Scientist: The target is a bacterial DUF488 domain-containing protein: MSREARIRVARIYDDVEPDDGQRVLVDRIWPRGIRKDDPRVGIWCKGVAPSTELRQWYHHQPERFDEFAARYEAELSGSAALAELHTLAQGGVVTLVTATREVAGSHVAVLANLLKAR

The starting minibinder is: PEFLEEIPQDLYKKFLKVYKKLEVFFDNGIKSKADSKEYDKLEYQVFELFAEFLGGPGGKEFVEFMLLEMGDENREAFEKFLKENKIDPQ

Computed backbone of the complex, before any changes:
């Protein structure tokens, strides 16, 4: 199985899928309207979220995605939280979960690529 | 930022008291139905204060700064609040 088959992405507001494996919420700010006992929430790993400064700089500017990804990867250098995600991904399917509307242009896309790379 | 010196300081102190309570949920999550109700109450109070800021000096800049911090979901919620209460931010 390729590593790409082991990393999924979802919005917190979508239904849980049977093939999700371990769900990991990767936002810094707790999502509106979600209780901690909600079955859509797995592990909350807020430590991998981009800094407020970087998120504010990127917001509304999709043409900046490549620079965002590079800066975000630099923020994650040496991150214990990222190492924790790698360990989870080695153990099975991981679904990265976010409240962000545009998943493909978000930090989740960067994280998914990082976890798929060896 | 310069807008923090421009906004009404009594209103800002009032905002900080409410926002610190809401921030607890941002940082720690919502654990119960009672927490959900308290979150909704606090959020509504923050949005009322945002609307009040918008009518004064430095208010647009301050509200935008806070909405960038709070993220897209909370911005959408505030925009809905404005429409439901017929408040024009212009």
């Amino acid at each position: 199985m390729s590593r790409e088959a082991r990393i999924r992405v979802a919005r917190i507001y979508d239904d849980v899928e049977p093939d999700d494996g371990q769900r990991v919420l990767v936002d810094r700010i707790w999502p509106r309207g979600i209780r901690k006992d909600d079955p859509r929430v797995g592990i909350w790993c807020k430590g991998v979220a981009p800094s407020t400064e970087l998120r504010q700089w990127y917001h509304h500017q999709p043409e900046r995605f490549d620079e965002f990804a590079a800066r975000y990867e630099a923020e994650l250098s040496g991150s214990a939280a990222l190492a924790e995600l790698h360990t989870l991904a080695q153990g099975g399917v991981v679904t990265l979960v976010t409240a962000t509307r545009e998943v493909a242009g978000s930090h989740v896309a960067v994280l998914a690529n990082l976890l798929k790379a060896r | 930022p310069e807008f923090l010196e421009e906004i009404p300081q009594d209103l800002y102190k009032k905002f900080l008291k409410v926002y610190k309570k809401l921030e607890v949920f941002f940082d720690n999550g919502i654990k119960s139905k009672a927490d959900s109700k308290e979150y909704d109450k606090l959020e509504y109070q923050v949005f009322e204060l945002f609307a009040e800021f918008l009518g004064g000096p430095g208010g647009k800049e301050f509200v935008e700064f806070m909405l960038l911090e709070m993220g897209d979901e909370n911005r959408e919620a505030f925009e809905k609040f404005l429409k439901e209460n017929k408040i024009d931010p212009q």

All structures and effects on binding here are computed predictions, not measurements.

What does the binder swap pair S32→R/R75→K do?

Colleague: Predicted affinity falls sharply. The binder's loop residue S32 only grazes target R35, and its R75, in helix 5, has no stable contact. The variant cannot be placed reliably. An arginine near target R35 might be repelled, but neither swap is tested alone. The start remains the reference, the best design so far.

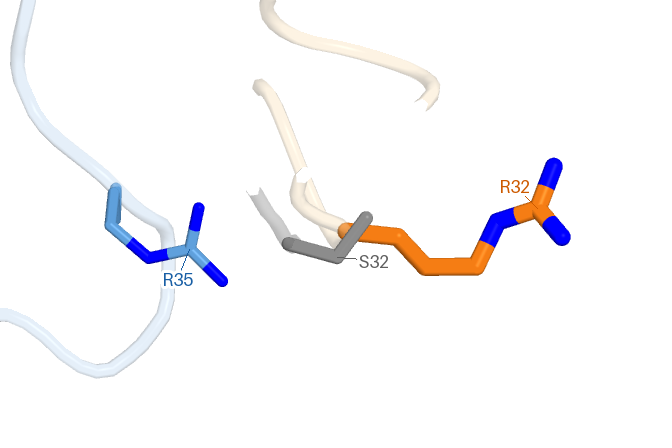
Binder swap S32→R, with the old side chain in gray, the new one in orange and target R35 in blue. In every panel, a dashed line is a polar contact in that particular model; the text counts only contacts that most of the models share.

Scientist: And F65→Y/E69→D, in helix 4?

Colleague: The pair is predicted to improve binding and becomes the reference. Either ring at binder position 65 just brushes target Q56. At 69, a salt bridge to target R28 gives way to a salt bridge and backbone hydrogen bond with target R55. Neither swap can take the credit alone.

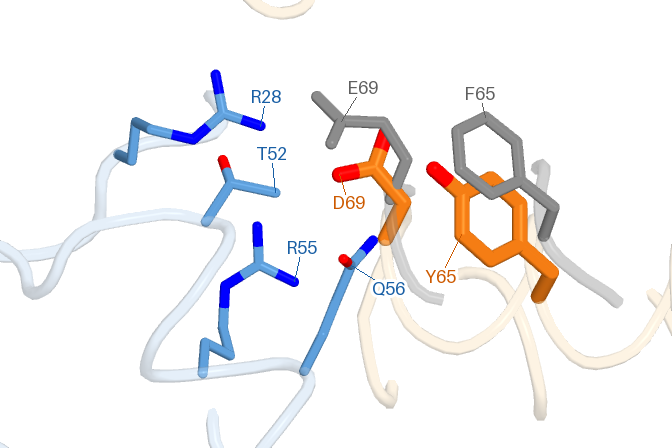
Binder swaps F65→Y/E69→D with target R28, T52, R55 and Q56.

Scientist: What about Y65→W/E73→W?

Colleague: That design is computed to be strongly unfavorable. In the reference, binder Y65 lightly touches target Q56, while E73, in helix 5, lies against target Y13 and R32, hydrogen bonding to the former and to the latter's backbone. No dependable complex emerges with the tryptophans. Their bulk may be the trouble, at either site or both.

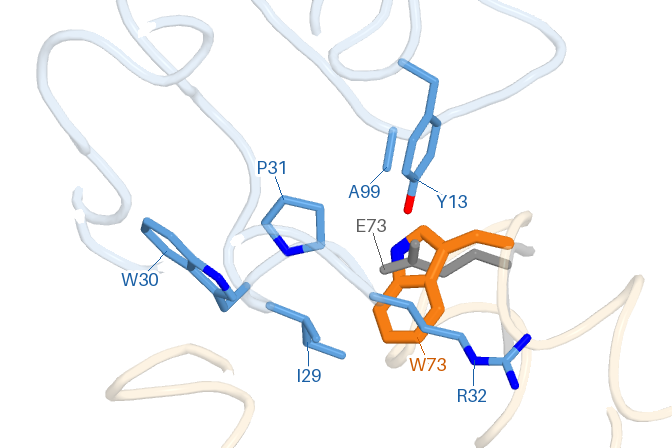
Binder swap E73→W with target residues including Y13, W30, P31 and R32.

Scientist: How does L68→V fare, in helix 4?

Colleague: Predicted affinity rises, and the swap is kept. Leucine rests on target H59 and makes a backbone hydrogen bond to target R55; valine rests on target Q56 and H59. Binder Y65 also gains packing and a backbone hydrogen bond with Q56, although binder E76 stops packing against target R101. The shorter side chain may let the helix settle closer.

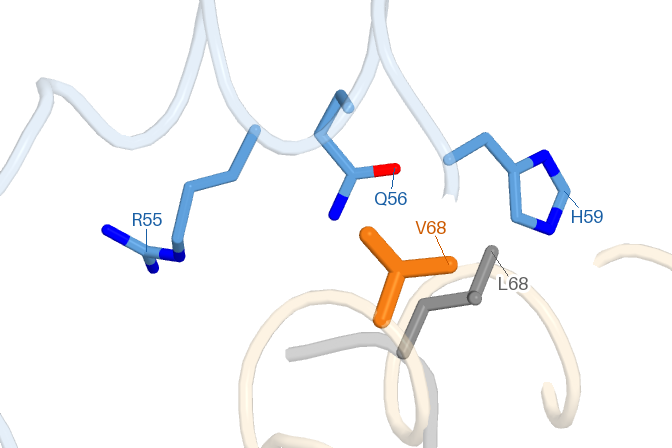
Binder swap L68→V with target R55, Q56 and H59.

Scientist: And F25→V, in helix 2?

Colleague: It is expected to reduce affinity greatly. Binder F25 hardly reaches target W30, so that contact doesn't explain why the variant lacks a reliable binding position. Perhaps the ring supports the binder's own fold, which a small, beta-branched valine could unsettle.

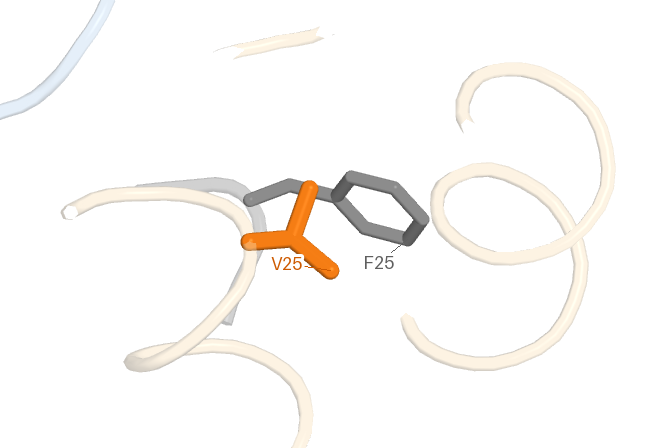
Binder swap F25→V, with no target residue near enough to draw.

Scientist: What happens with Y65→F?

Colleague: Predicted affinity is about the same, so tyrosine stays. Both rings lie against target Q56 with the same backbone hydrogen bond, suggesting the hydroxyl adds little. Binder N28 loses its backbone hydrogen bond to target K36 at no evident cost.

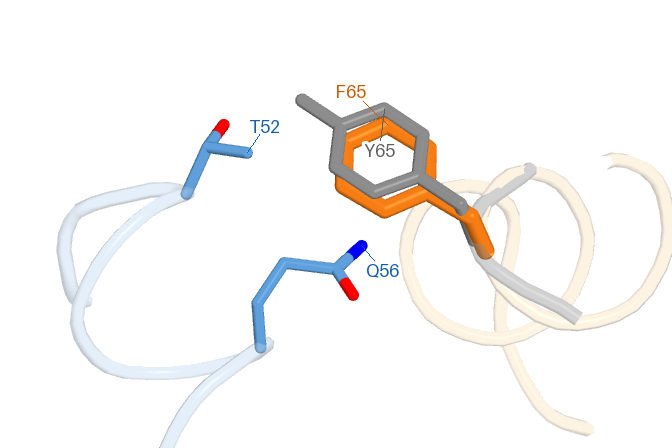
Binder swap Y65→F with target T52 and Q56.

Scientist: And next door, E64→Q?

Colleague: It is computed to be neutral and isn't kept. Glutamine touches and hydrogen bonds to target H59 just as glutamate does, so the charge seems dispensable. Elsewhere, binder E76 regains its packing against target R101.

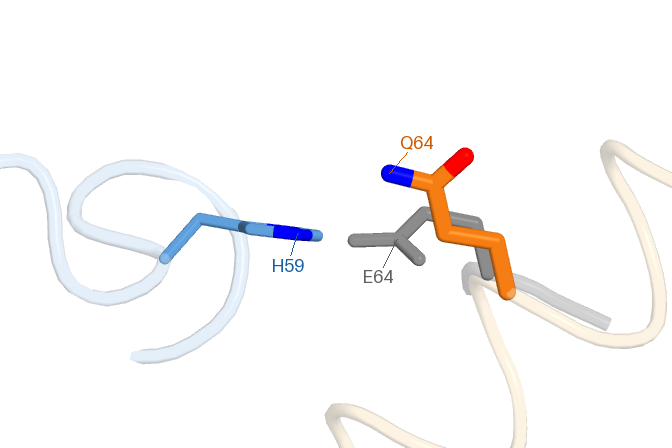
Binder swap E64→Q with target H59.

Scientist: What does E43→R do, in helix 3?

Colleague: It is predicted to weaken binding severely. Binder E43 forms a salt bridge with target R32, and with arginine there is no trustworthy arrangement of the complex. The likely reason is that two positive charges would meet where opposite charges had paired.

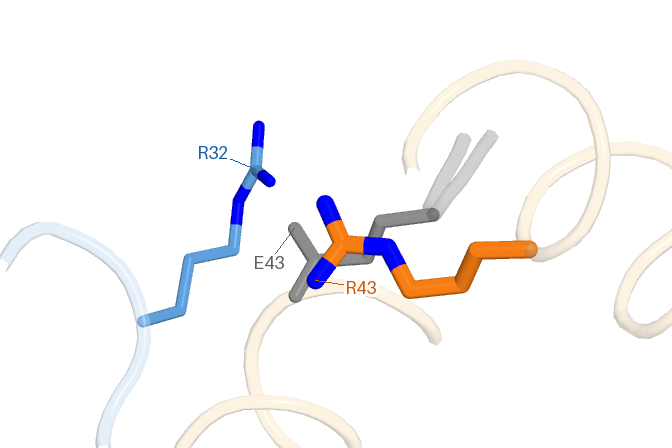
Binder swap E43→R with target R32.

Scientist: How about Y65→T?

Colleague: Predicted affinity falls steeply. Threonine only skims target Q56, without tyrosine's packing or backbone hydrogen bond. Binder E73 also loses its packing and hydrogen bond with target R32, though it gains a salt bridge to target R11. Since phenylalanine is tolerated, position 65 appears to want a ring of about that size.

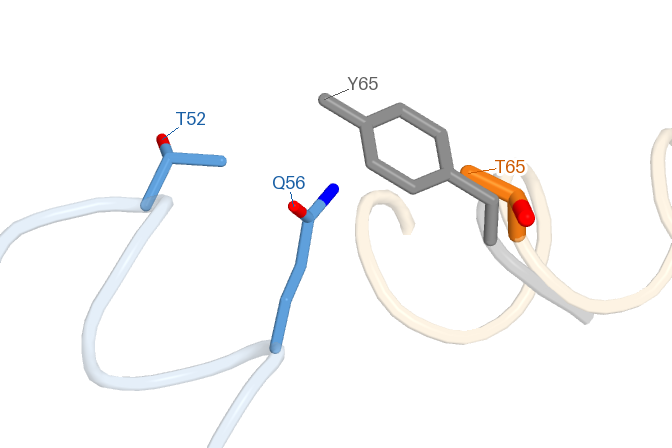
Binder swap Y65→T with target T52 and Q56.

Scientist: And E73→V on its own?

Colleague: This swap is predicted to impair binding badly. The reference glutamate nestles against target Y13, P31 and R32, hydrogen bonding to Y13 and the R32 backbone. The valine design has no reliable placement, so its contacts are unknown. A branched, nonpolar side chain may suit neither the helix nor these partly charged surroundings.

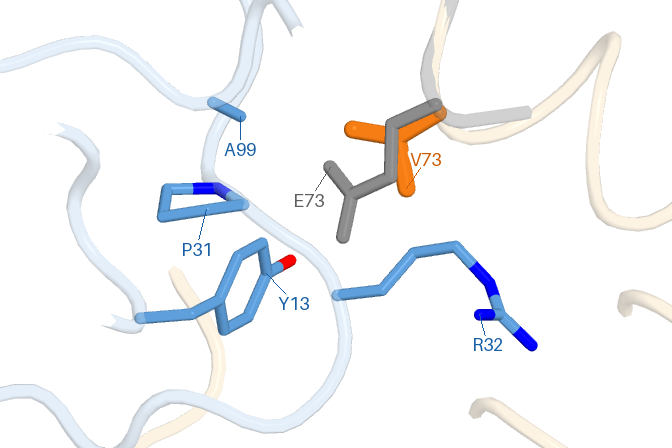
Binder swap E73→V, laid onto the earlier design's pose, with target Y13, P31, R32 and A99.

Scientist: What about E64→D?

Colleague: Affinity is expected to hold level, and the reference stands. The shorter aspartate keeps the hydrogen bond to target H59 but not the packing. Binder D72 gains a hydrogen bond to the backbone of target R101, while binder E73 loses its own to the backbone of target R32. Position 64 seems to accept similar polar residues.

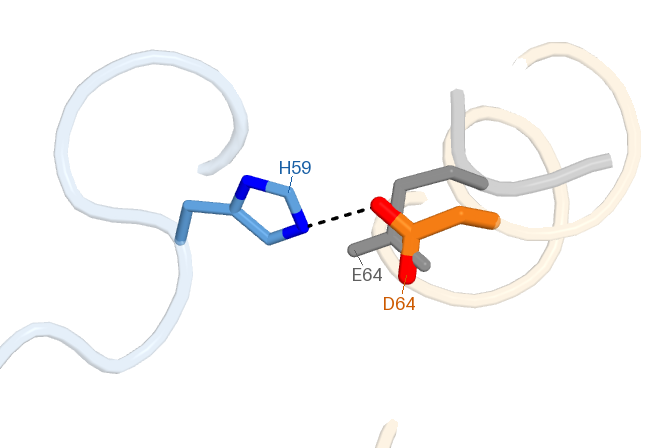
Binder swap E64→D with target H59.

Scientist: And N28→D, in helix 2?

Colleague: Predicted binding is essentially unchanged, so asparagine stays. Either residue makes a backbone hydrogen bond with target K36, which may be why exchanging an amide for an acid matters little. Here too, binder D72 picks up a hydrogen bond to the backbone of target R101.

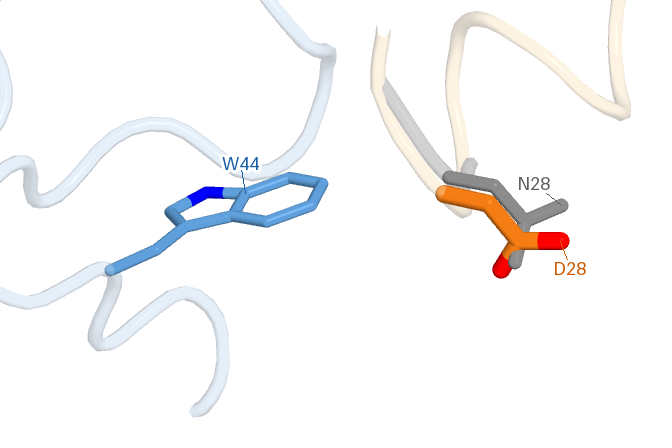
Binder swap N28→D with target W44.

Scientist: What does D69→E do?

Colleague: Restoring glutamate is expected to enhance affinity, and this design becomes the reference. Aspartate by now bridges target R28 and R55; glutamate holds R55 and hydrogen bonds to target Q56. Binder E43 gains packing against target R32, and binder D72 lies against target R101 and bonds to its backbone, while binder E73 loses its hydrogen bonds to target Y13 and R32. The longer reach may suit the interface with binder V68 present. Aspartate arrived in a pair predicted to help, so the preference may depend on its neighbors.

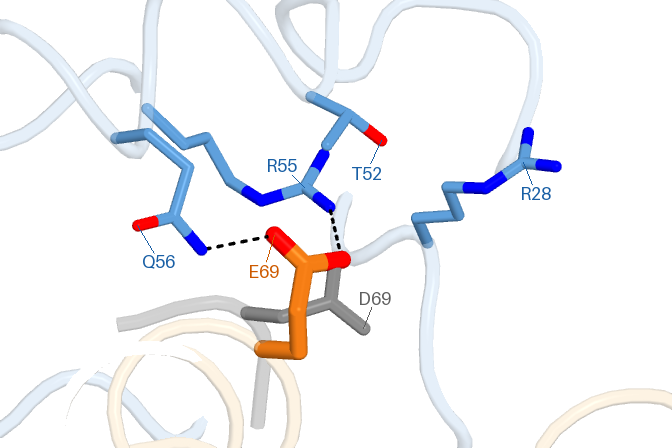
Binder swap D69→E with target R28, T52, R55 and Q56.

Scientist: And E73→G?

Colleague: It is computed to make little difference, so glutamate stays. Glycine gives up a salt bridge to target R11 and packing against target Y13 and R32, scarcely touching them. Other binder residues may compensate: E76 bridges to target R11 and D72 meets target T100, although R75 nears the like charge of target R101. Valine's predicted penalty may therefore reflect poor fit more than the missing glutamate, though the reference has changed between those designs.

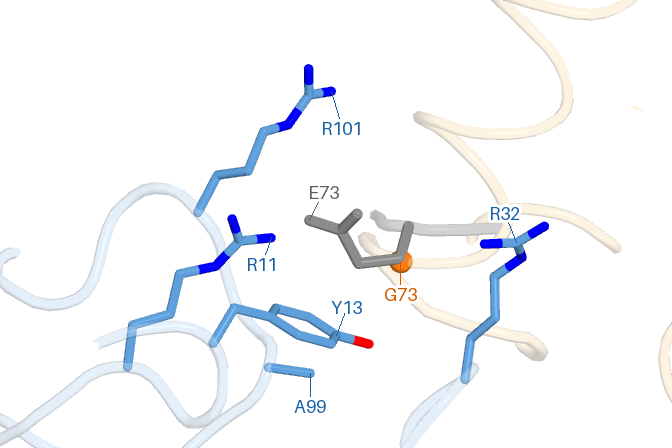
Binder swap E73→G with target R11, Y13, R32, A99 and R101.

Scientist: How does K31→E fare, in the loop after helix 2?

Colleague: It is predicted to strengthen binding and is carried forward. Binder K31 lies against target K36, placing two positive side chains together. Glutamate keeps that packing and adds a salt bridge, plausibly turning repulsion into attraction.

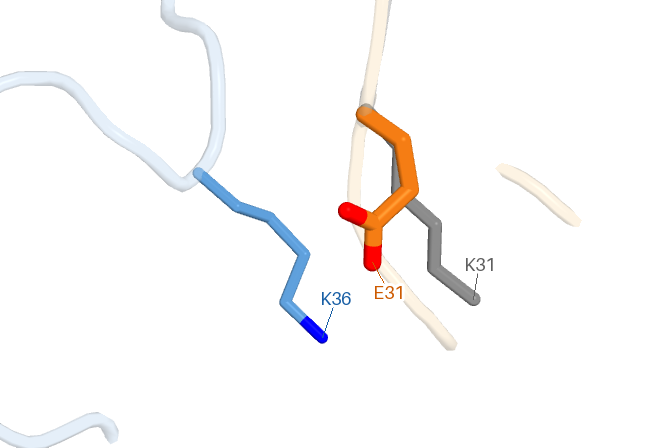
Binder swap K31→E with target K36.

Scientist: What about E6→K/E84→R?

Colleague: Predicted affinity barely moves, and the pair isn't kept. These binder positions, in helices 1 and 5, make no lasting contact with the target before or after, which probably explains why they tolerate charge reversal.

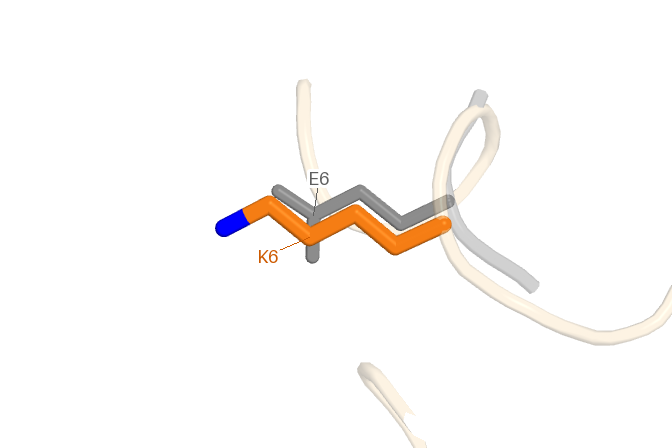
Binder swap E6→K, with no target residue near enough to draw.

Scientist: And N74→T, in helix 5?

Colleague: No real change in affinity is expected, so the reference stands. Asparagine rests against target R32, whereas threonine only brushes it, and binder E69 loses its packing against target T52. Those contacts appear to contribute little.

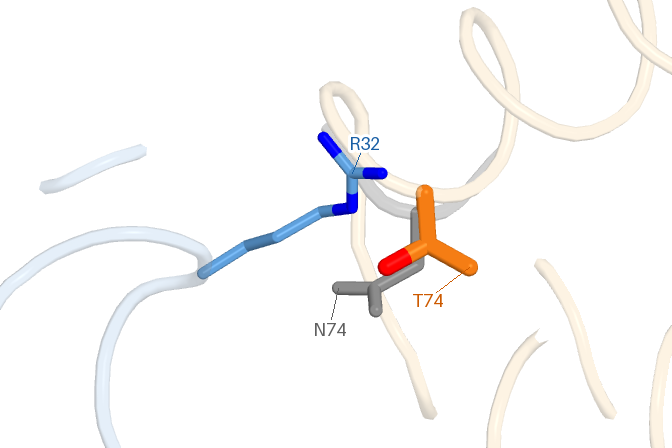
Binder swap N74→T with target R32.

Scientist: Which design is best overall?

Colleague: The one carrying K31→E/F65→Y/L68→V, with position 69 back at glutamate. It is predicted to bind far better than the start, with a confidently modelled interface.

Its sequence is: PEFLEEIPQDLYKKFLKVYKKLEVFFDNGIESKADSKEYDKLEYQVFELFAEFLGGPGGKEFVEYMLVEMGDENREAFEKFLKENKIDPQ

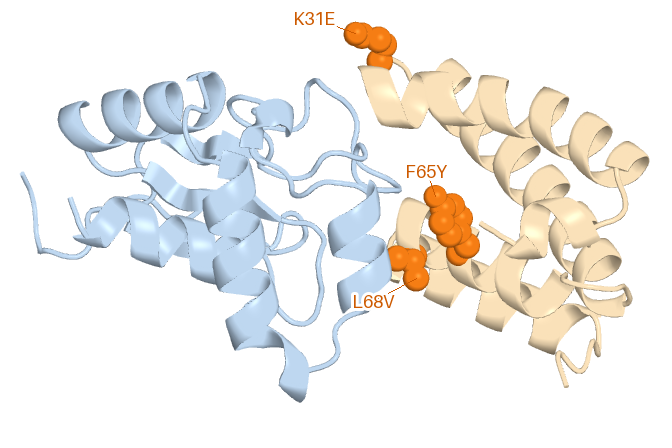
The whole final complex, with the target in pale blue, the binder in pale orange and side chains that differ from the start as orange spheres.

Scientist: So what does this target want from a binder?

Colleague: The predictions favor acidic side chains facing its arginines and lysines. In the final model, binder E31 pairs with target K36, E43 with target R32, E69 with target R28 and R55, E73 with target R11 and R101, and E76 with target R101.

They also favor tyrosine or phenylalanine at binder position 65 against target Q56, and a compact valine at 68 against target Q56 and H59. Binder F26 and I30 add packing and backbone-to-backbone hydrogen bonds, the bonds going to target W30 and K36 respectively, and binder Y39 lies against target R32, though no swap tests these three.

On the binder, the predictions argue against positive charge at 31 or 43, threonine at 65, and valine at 73 or in place of F25, despite that ring's slight contact. S32→R/R75→K and Y65→W/E73→W are disfavored as pairs. There appears to be room for similar polar residues at 28, 64 and 74, glycine at 73, and the paired charge reversals at 6 and 84.